# Mutating a helical minibinder against a Streptomyces HicA family toxin

The target was a HicA family toxin from a Streptomyces type II toxin-antitoxin system, possibly just one domain of it.

Target sequence: MVGRELKPSEHPKKDVRHVLEKWASQGWVVRKEGHWGKLYCPCEGLCTAIPIAGSPQNEGAHARKVDRLASRCPLPPDAPNRSLTGRARD

The starting binder, 88 residues long: MRDELERIIDRIGRIVDQSEDRDYIQPLEVVARSGLADGDPAQEVAEDGESFAQEIRREVHSEAAERAIRLFEEFIRLYREYMAALAS

Co-folded model of the target and the binder:
């Protein structure tokens, strides 16, 4: 079973909270996994799952990376680079 | 040089696939693979990966995690050379 849903407000770093709130407003869901969590797209199946650092060394750079990776998500299910943000697990 | 980078990423991915700690380790694979695919600045890739590595060290005490961190550090050393070569 995947972890519980997290709210973006639970993240300690402002820049990361902001990007999580942006994508949560578009249907993305944050779940507790590993160190802090992952941001999951609303697409059917395992499309895009972006790891979120709980204590990033540079929260601005981390937030920009998360935003960039999330912005790719509307790729078709069969696009060759759809899973660049991570691999399906299990 | 790019082929070597991809081979290191694949080695990290195999550790992820085989590990009980995969949720902790997988971020290293994602940072490396996406950084190479996008041509991200080496310093940003290194900072993001080090953030995840520090979290792994605090929470996971396994040989698999240590191997994955060492592979990511090797990836970064080569990635810096690769990106420098592209700039020349």
């Amino acid at each position: 079973m995947v972890g519980r849903e997290l709210k973006p407000s639970e993240h300690p770093k402002k820049d990361v909270r902001h990007v999580l709130e942006k994508w949560a407003s578009q249907g993305w869901v944050v779940r507790k996994e590993g160190h802090w969590g992952k941001l999951y797209c609303p697409c059917e199946g395992l499309c895009t799952a972006i790891p979120i650092a709980g204590s990033p060394q540079n929260e601005g750079a981390h937030a920009r990376k998360v935003d960039r990776l999330a912005s790719r998500c509307p790729l078709p299910p069969d696009a060759p680079n759809r899973s660049l943000t991570g691999r399906a697990r299990d | 040089m790019r082929d070597e980078l991809e081979r290191i990423i694949d080695r990290i991915g195999r550790i992820v696939d085989q590990s009980e700690d995969r949720d902790y380790i997988q971020p290293l694979e994602v940072v490396a693979r996406s950084g190479l695919a996008d041509g991200d600045p080496a310093q940003e890739v290194a900072e993001d990966g080090e953030s995840f590595a520090q979290e792994i060290r605090r929470e996971v005490h396994s040989e698999a995690a240590e191997r994955a961190i060492r592979l990511f550090e090797e990836f970064i050393r080569l990635y810096r050379e690769y990106m420098a070569a592209l700039a020349s």

The site on the target ran from the E33–H35 loop, across strand residues K38, P51 and I52 and the A53–N58 loop, to a helix carrying H62, K65, R68 and R72. The arginine-rich C-terminal region around L84 also took part. The binder met this largely basic surface mainly with helices 2 and 3. All structures and binding outcomes here were computed, with no experimental measurement behind them.

Each trial mutated the parent sequence, meaning the best design up to that point, and was compared with it.

## Trial 1: R33M

Binder R33, in helix 2, only grazed target L84. Replacing it with methionine was predicted to boost binding greatly, and R33M was carried forward.

M33 settled against L84. Elsewhere, the salt bridge to target K65 passed from binder D40 to D48, while binder D23 and E59 gained contact with target E33 and H35, respectively. An uncharged, hydrophobic side chain probably suited this spot better than arginine, since the target offered a leucine with arginines of its own nearby.

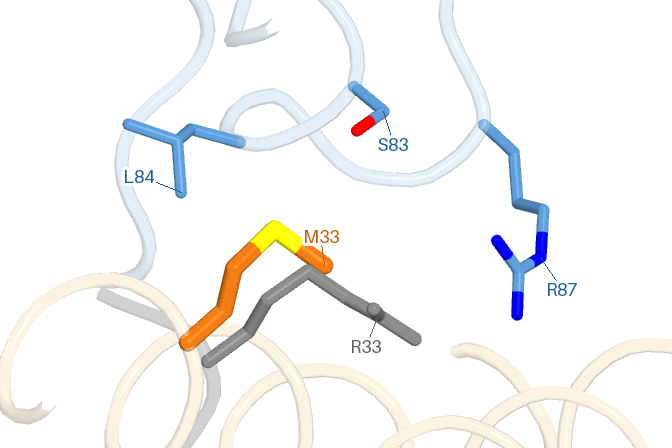
R33M beside target S83, L84 and R87, with the old side chain in gray, the new one in orange and target residues in blue. In every panel, a dashed line is a polar contact in that particular model; only those that persist from model to model count as bonds in the text.

## Trial 2: V16Y and E50Q

Binder V16 in helix 1 brushed target R87, and E50 in helix 3 lay against target Q57. With tyrosine and glutamine in their places, predicted binding was much weaker.

Y16 found no stable partner, Q50 kept only a faint contact with Q57, and binder D17 and E29 lost their salt bridges to R87. The bulky ring may have displaced that arginine, though removing the charge at position 50 could also have mattered.

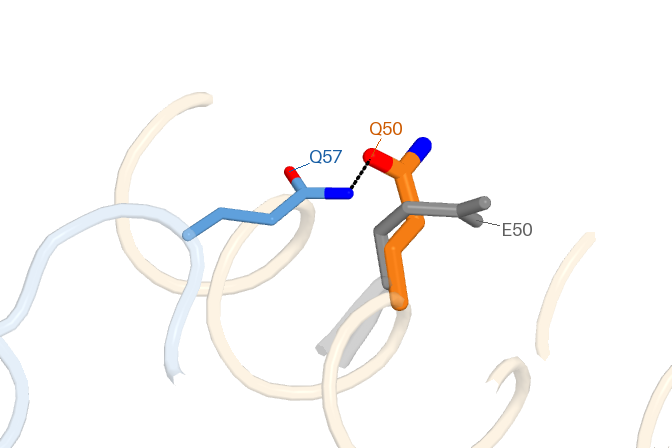
E50Q with target Q57.

## Trial 3: S51T

This mutation added a methyl group to binder S51, a helix 3 residue that rested on target P56 and hydrogen-bonded to the Q57 backbone. The variant scored below the parent sequence.

T51 kept the same interactions, and binder E44 even gained a salt bridge to target R68, so the contacts did not explain the loss. A beta-branched side chain may simply have fitted the helix less comfortably.

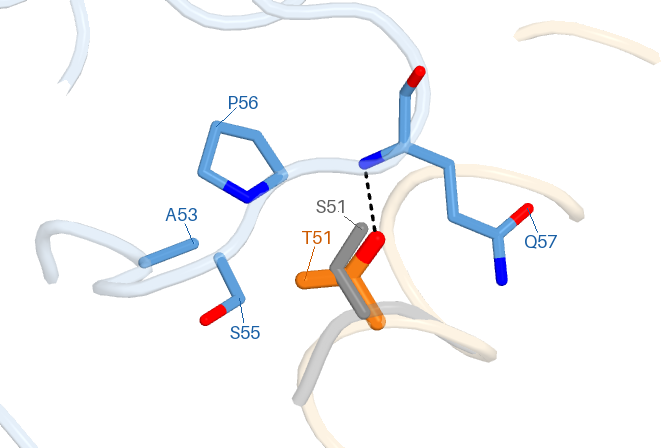
S51T with target A53, S55, P56 and Q57.

## Trial 4: E55M and E59N

In helix 3, binder E55 touched target H35 and hydrogen-bonded to the backbone of G54 and S55, while binder E59 leaned on H35 and hydrogen-bonded to it. Changing them to methionine and asparagine was predicted to be strongly deleterious.

The variant could not be placed reliably on the target. Methionine cannot reproduce a carboxylate's hydrogen bonds, and asparagine has less reach than glutamate, so either mutation could have loosened this region.

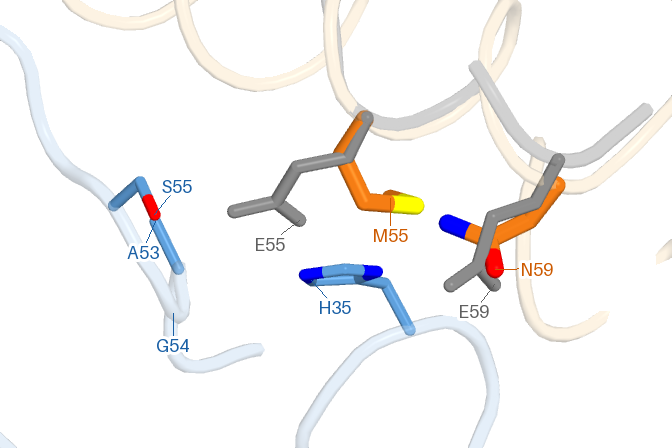
E55M and E59N overlaid on the parent's pose, with target H35, A53, G54 and S55.

## Trial 5: D17E and E50H

Here binder D17, which formed a salt bridge from helix 1 to target R87, became glutamate, and E50, which contacted target Q57, became histidine. Predicted binding fell sharply.

E17 held no lasting contact and H50 hardly reached Q57. Binder E47 gained packing against target N58, while D23 lost it against target E33. Keeping the charge at position 17 did not preserve the bridge, perhaps because length mattered too, but its effect could not be separated from that of E50H.

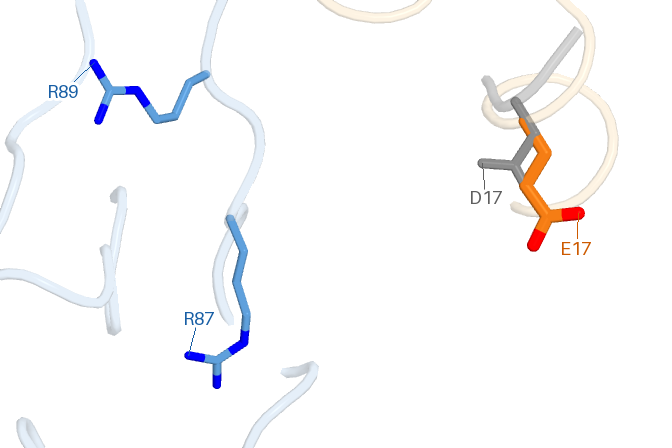
D17E with target R87 and R89.

## Trial 6: S34A and E59I

Binder S34 in helix 2 hydrogen-bonded to target K65, as binder E59 did to target H35. The variant with alanine and isoleucine at these positions scored far below the parent sequence.

No trustworthy model of the complex emerged. Neither new side chain can form hydrogen bonds, a plausible cause of the loss, although the share of each remained unknown.

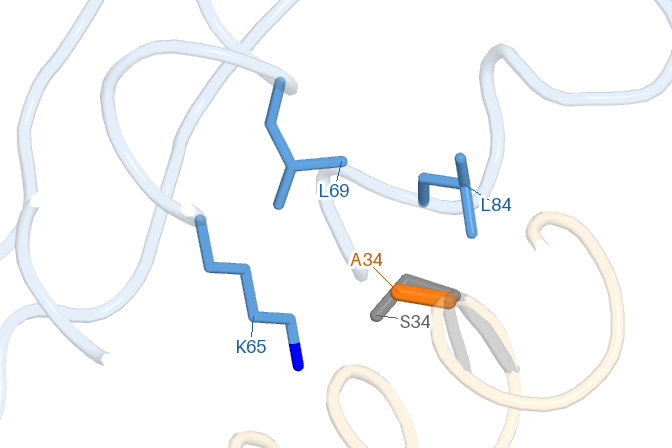
S34A overlaid on the parent's pose, with target K65, L69 and L84.

## Trial 7: D23H and Q26E

In helix 2, binder D23 sat against the like-charged target E33, and Q26 hydrogen-bonded to target K38. Substituting histidine and glutamate was predicted to diminish binding severely.

The binding mode became uncertain, leaving no contacts to explain the result. Removing an acid beside E33 and adding one beside K38 both looked favorable on charge alone, which made simple charge matching a poor guide here.

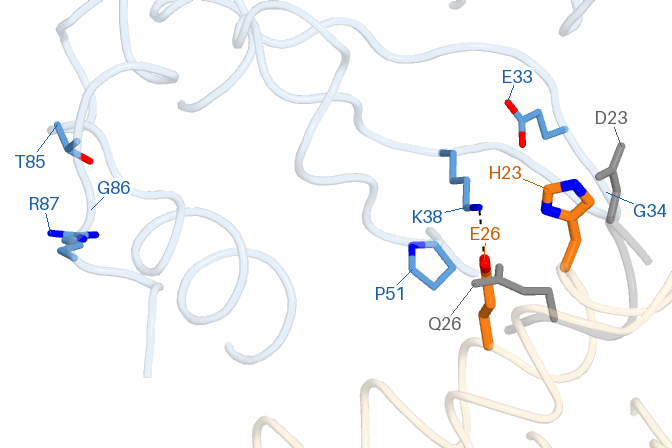
Q26E and D23H with nearby target residues, including E33, G34, K38 and P51.

## Trial 8: D17V and Y24Q

Valine replaced binder D17, the salt-bridge partner of target R87, and glutamine replaced Y24, which lay across target G34 and H35 from helix 2. The pair was predicted to be deleterious.

V17 only skimmed R87. Q24 still covered G34 and H35, and its backbone added a hydrogen bond to H35. That bond apparently did not make up for the missing aromatic ring, the missing salt bridge, or both.

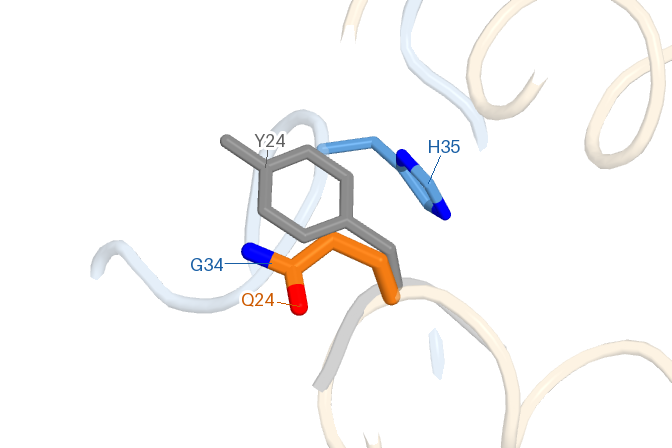
Y24Q with target G34 and H35.

## Trial 9: E47Y

Binder E47 in helix 3 hydrogen-bonded to target N58. With tyrosine there, predicted binding was far weaker.

The model gave no dependable arrangement of the two chains. A large, rigid ring may have crowded the target's Q57–N58 stretch, or the negative charge may have been needed.

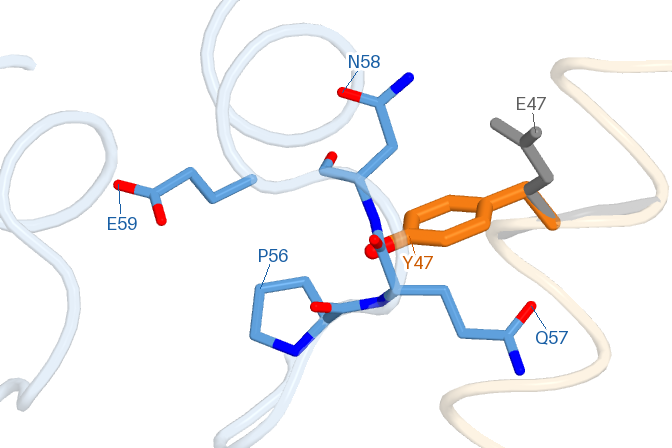
E47Y overlaid on the parent's pose, with target P56, Q57, N58 and E59.

## Trial 10: D17F and M33I

Binder D17, paired with target R87, became phenylalanine, and M33, resting on target L84, became isoleucine. The combination was predicted to be roughly neutral, and the parent sequence stayed as it was.

F17 made no persistent contact, I33 lightly touched target G86 and R87, and binder E29 lost its bridge to R87. Unless the mutations offset each other, neither the R87 bridges nor the L84 packing was essential. This suggested that R33M had helped largely by removing arginine.

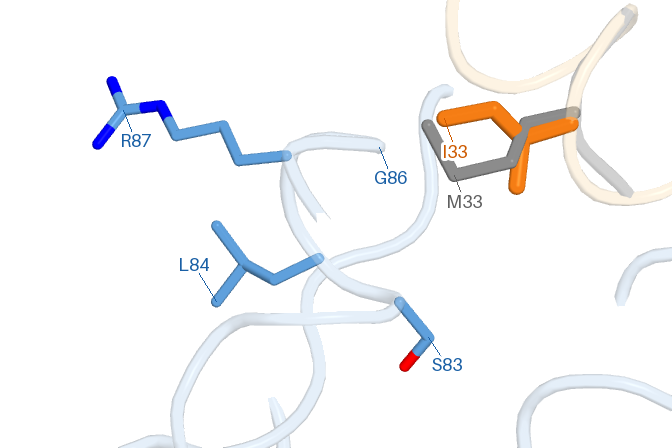
M33I with target S83, L84, G86 and R87.

## Trial 11: Y24V and P27V

Binder Y24 covered target G34 and H35, and P27, a turn further along helix 2, nestled against target P51. Turning both into valine was predicted to diminish binding greatly.

The variant had no well-defined position on the target. Valine offers much less surface than tyrosine, and replacing proline might have reshaped the start of the helix; either could have spoiled the fit.

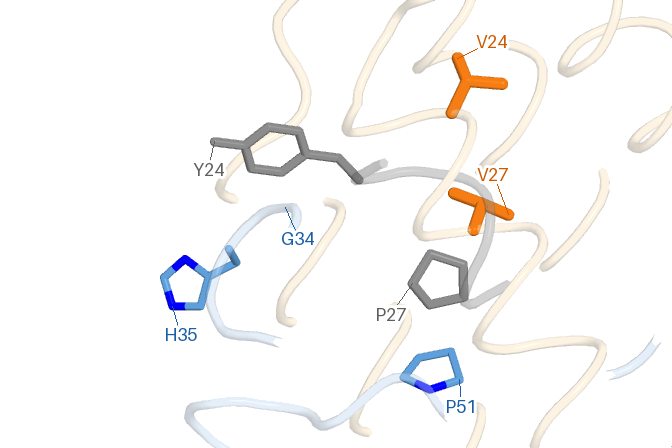
Y24V and P27V overlaid on the parent's pose, with target G34, H35 and P51.

## Trial 12: G13E

Binder G13 in helix 1 made marginal contact with target R87. A glutamate at this position scored far below the parent sequence.

No reliable complex was predicted, so the cause stayed unclear. Although an acid might attract the nearby target arginines, there may have been no room for its side chain.

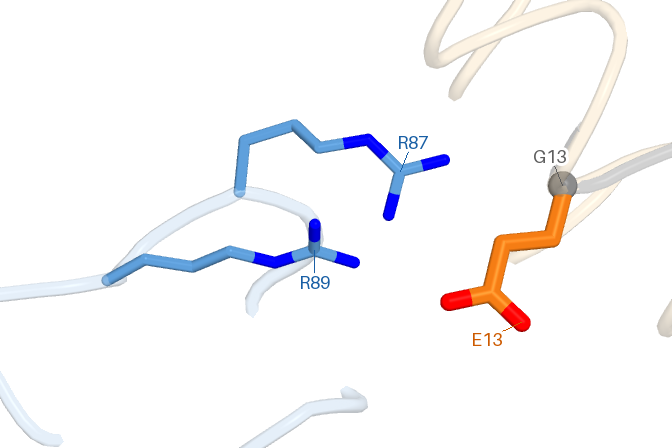
G13E overlaid on the parent's pose, with target R87 and R89.

## Trial 13: S51D and F52M

Binder S51 contacted target P56 and the Q57 backbone, while its neighbor F52 sat among target P51, I52, A53 and H62. Mutating them to aspartate and methionine was predicted to be highly deleterious.

D51 kept the serine's contacts, and it and binder E47 and E50 formed new hydrogen bonds to Q57. However, M52 retained only A53, E50 no longer lay against Q57, and binder E47 and E55 lost hydrogen bonds to target N58 and S55, respectively. Extra polar contacts probably could not replace the aromatic packing, though D51 may have contributed to the loss.

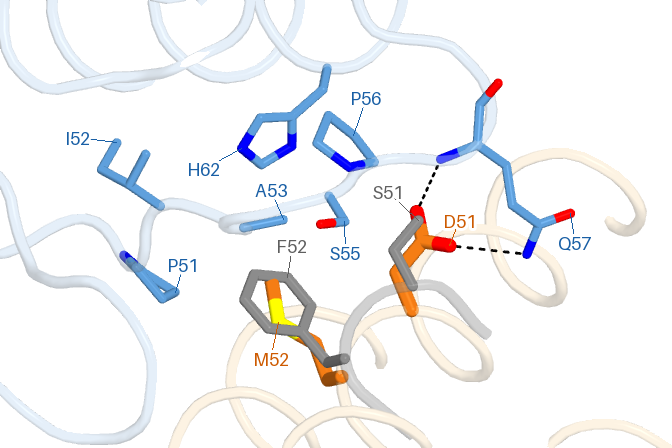
S51D and F52M with target residues including P51, I52, A53, P56, Q57 and H62.

## Trial 14: E47D and D48E

These mutations swapped adjacent acids in helix 3. Binder E47 had hydrogen-bonded to target N58, while D48 had hydrogen-bonded to target H62 and formed a salt bridge with K65. The swap was predicted to be beneficial, and both mutations joined R33M in the parent sequence.

D47 only grazed target Q57, but E48 kept the H62 hydrogen bond and also lay against that histidine. Binder D40 regained target K65, Q54 hydrogen-bonded to target Q57, and M33 shifted from target L84 to S83. Binder D17 and E29 lost their R87 bridges. The longer side chain at 48 plausibly improved the fit at H62, but neither mutation was tested alone.

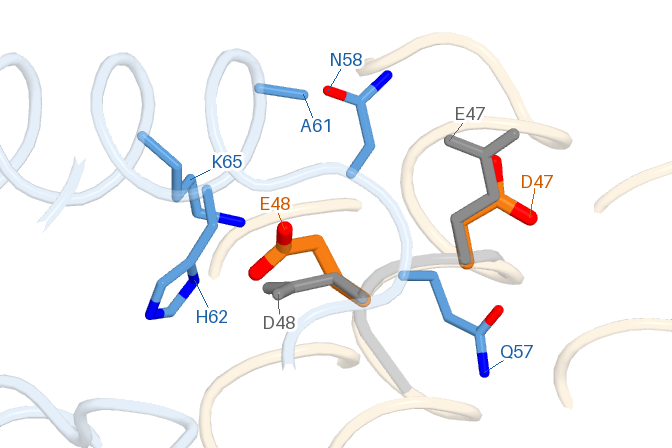
D48E and E47D with target Q57, N58, A61, H62 and K65.

## Trial 15: D23H and E59D

Histidine replaced binder D23, beside target E33, and aspartate replaced binder E59, the hydrogen-bond partner of target H35. Predicted binding was much weaker than for the updated parent sequence.

The binder's placement was too uncertain to read contacts from. Aspartate may have been too short to reach H35, but D23H also appeared in trial 7 and could have been responsible both times.

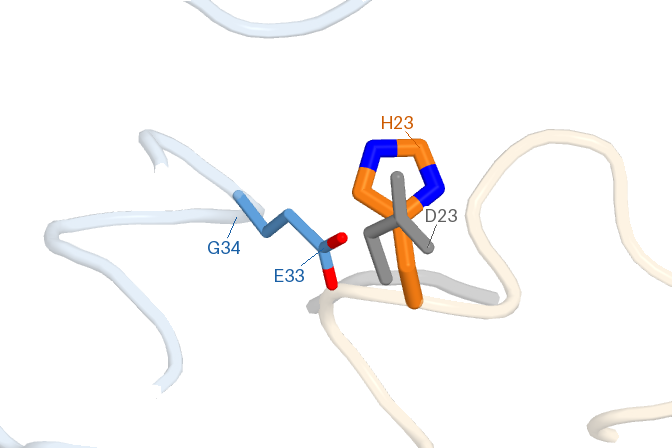
D23H overlaid on the parent's pose, with target E33 and G34.

## Trial 16: Q26E and A37R

In helix 2, binder Q26 hydrogen-bonded to target K38 and touched G86, whereas A37 had no regular partner. With glutamate and arginine in their places, the design scored far below the parent sequence.

E26 formed a salt bridge with K38, but R37 brought positive charge close to target R72. Binder F52 also lost its packing with target H62, and Q54 its hydrogen bond to target Q57. Repulsion at R72 was a plausible cause, although Q26E could not be cleared, having also been part of trial 7.

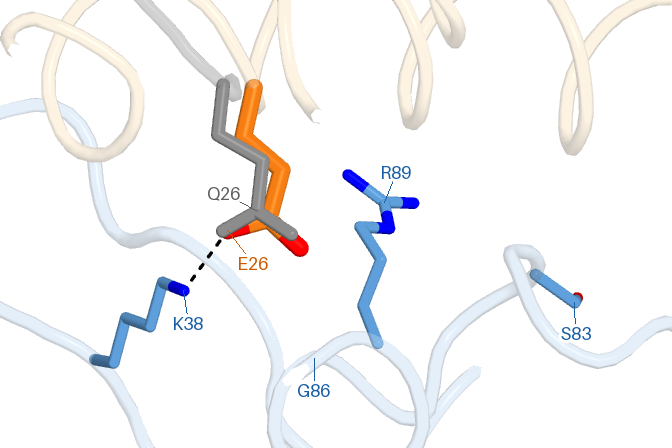
Q26E with target K38, S83, G86 and R89.

## The design carrying R33M, E47D and D48E

The best design came from trial 14, and its predicted binding was far stronger than that of the starting binder. Its interface was modelled with confidence.

Final sequence: MRDELERIIDRIGRIVDQSEDRDYIQPLEVVAMSGLADGDPAQEVADEGESFAQEIRREVHSEAAERAIRLFEEFIRLYREYMAALAS

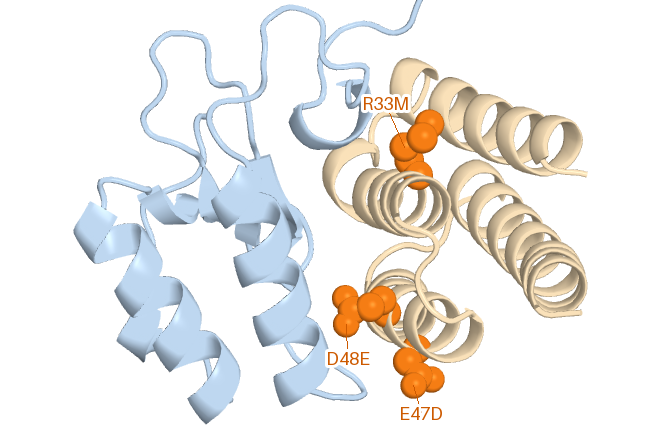
The whole final complex, with the target in pale blue, the binder in pale orange and the side chains changed by R33M, E47D and D48E as orange spheres.

## What the predictions favored against this target

The clearest preference was for a hydrophobic side chain over arginine at binder position 33, facing the target's C-terminal region. In the best model, binder P27 and V30 covered target P51, F52 spanned target P51, I52, A53 and H62, and Y24 lay over target G34 and H35. The predictions favored keeping the aromatics at 24 and 52 and the proline at 27, though these were changed only in double mutants.

Helix 3 did best with polar side chains of particular lengths: serine at 51 against target P56 and Q57, aspartate at 47 paired with a glutamate at 48 reaching target H62, and glutamates at 50, 55 and 59 along the target's loops. Binder Q26 and S34 supplied hydrogen bonds to target K38 and K65. Binder D38 and D40, never mutated, matched the basic patch of target K65, R68 and R72, while salt bridges to target R87 appeared dispensable.

Single mutations argued against glutamate at binder position 13, tyrosine at 47 and, less strongly, threonine at 51. Double mutants gave less certain warnings against histidine at 23, glutamate at 26, arginine at 37 and replacing the glutamates that faced target H35. Overall, the predictions favored an acidic rim around a hydrophobic center, with each side chain's size and reach mattering alongside its charge.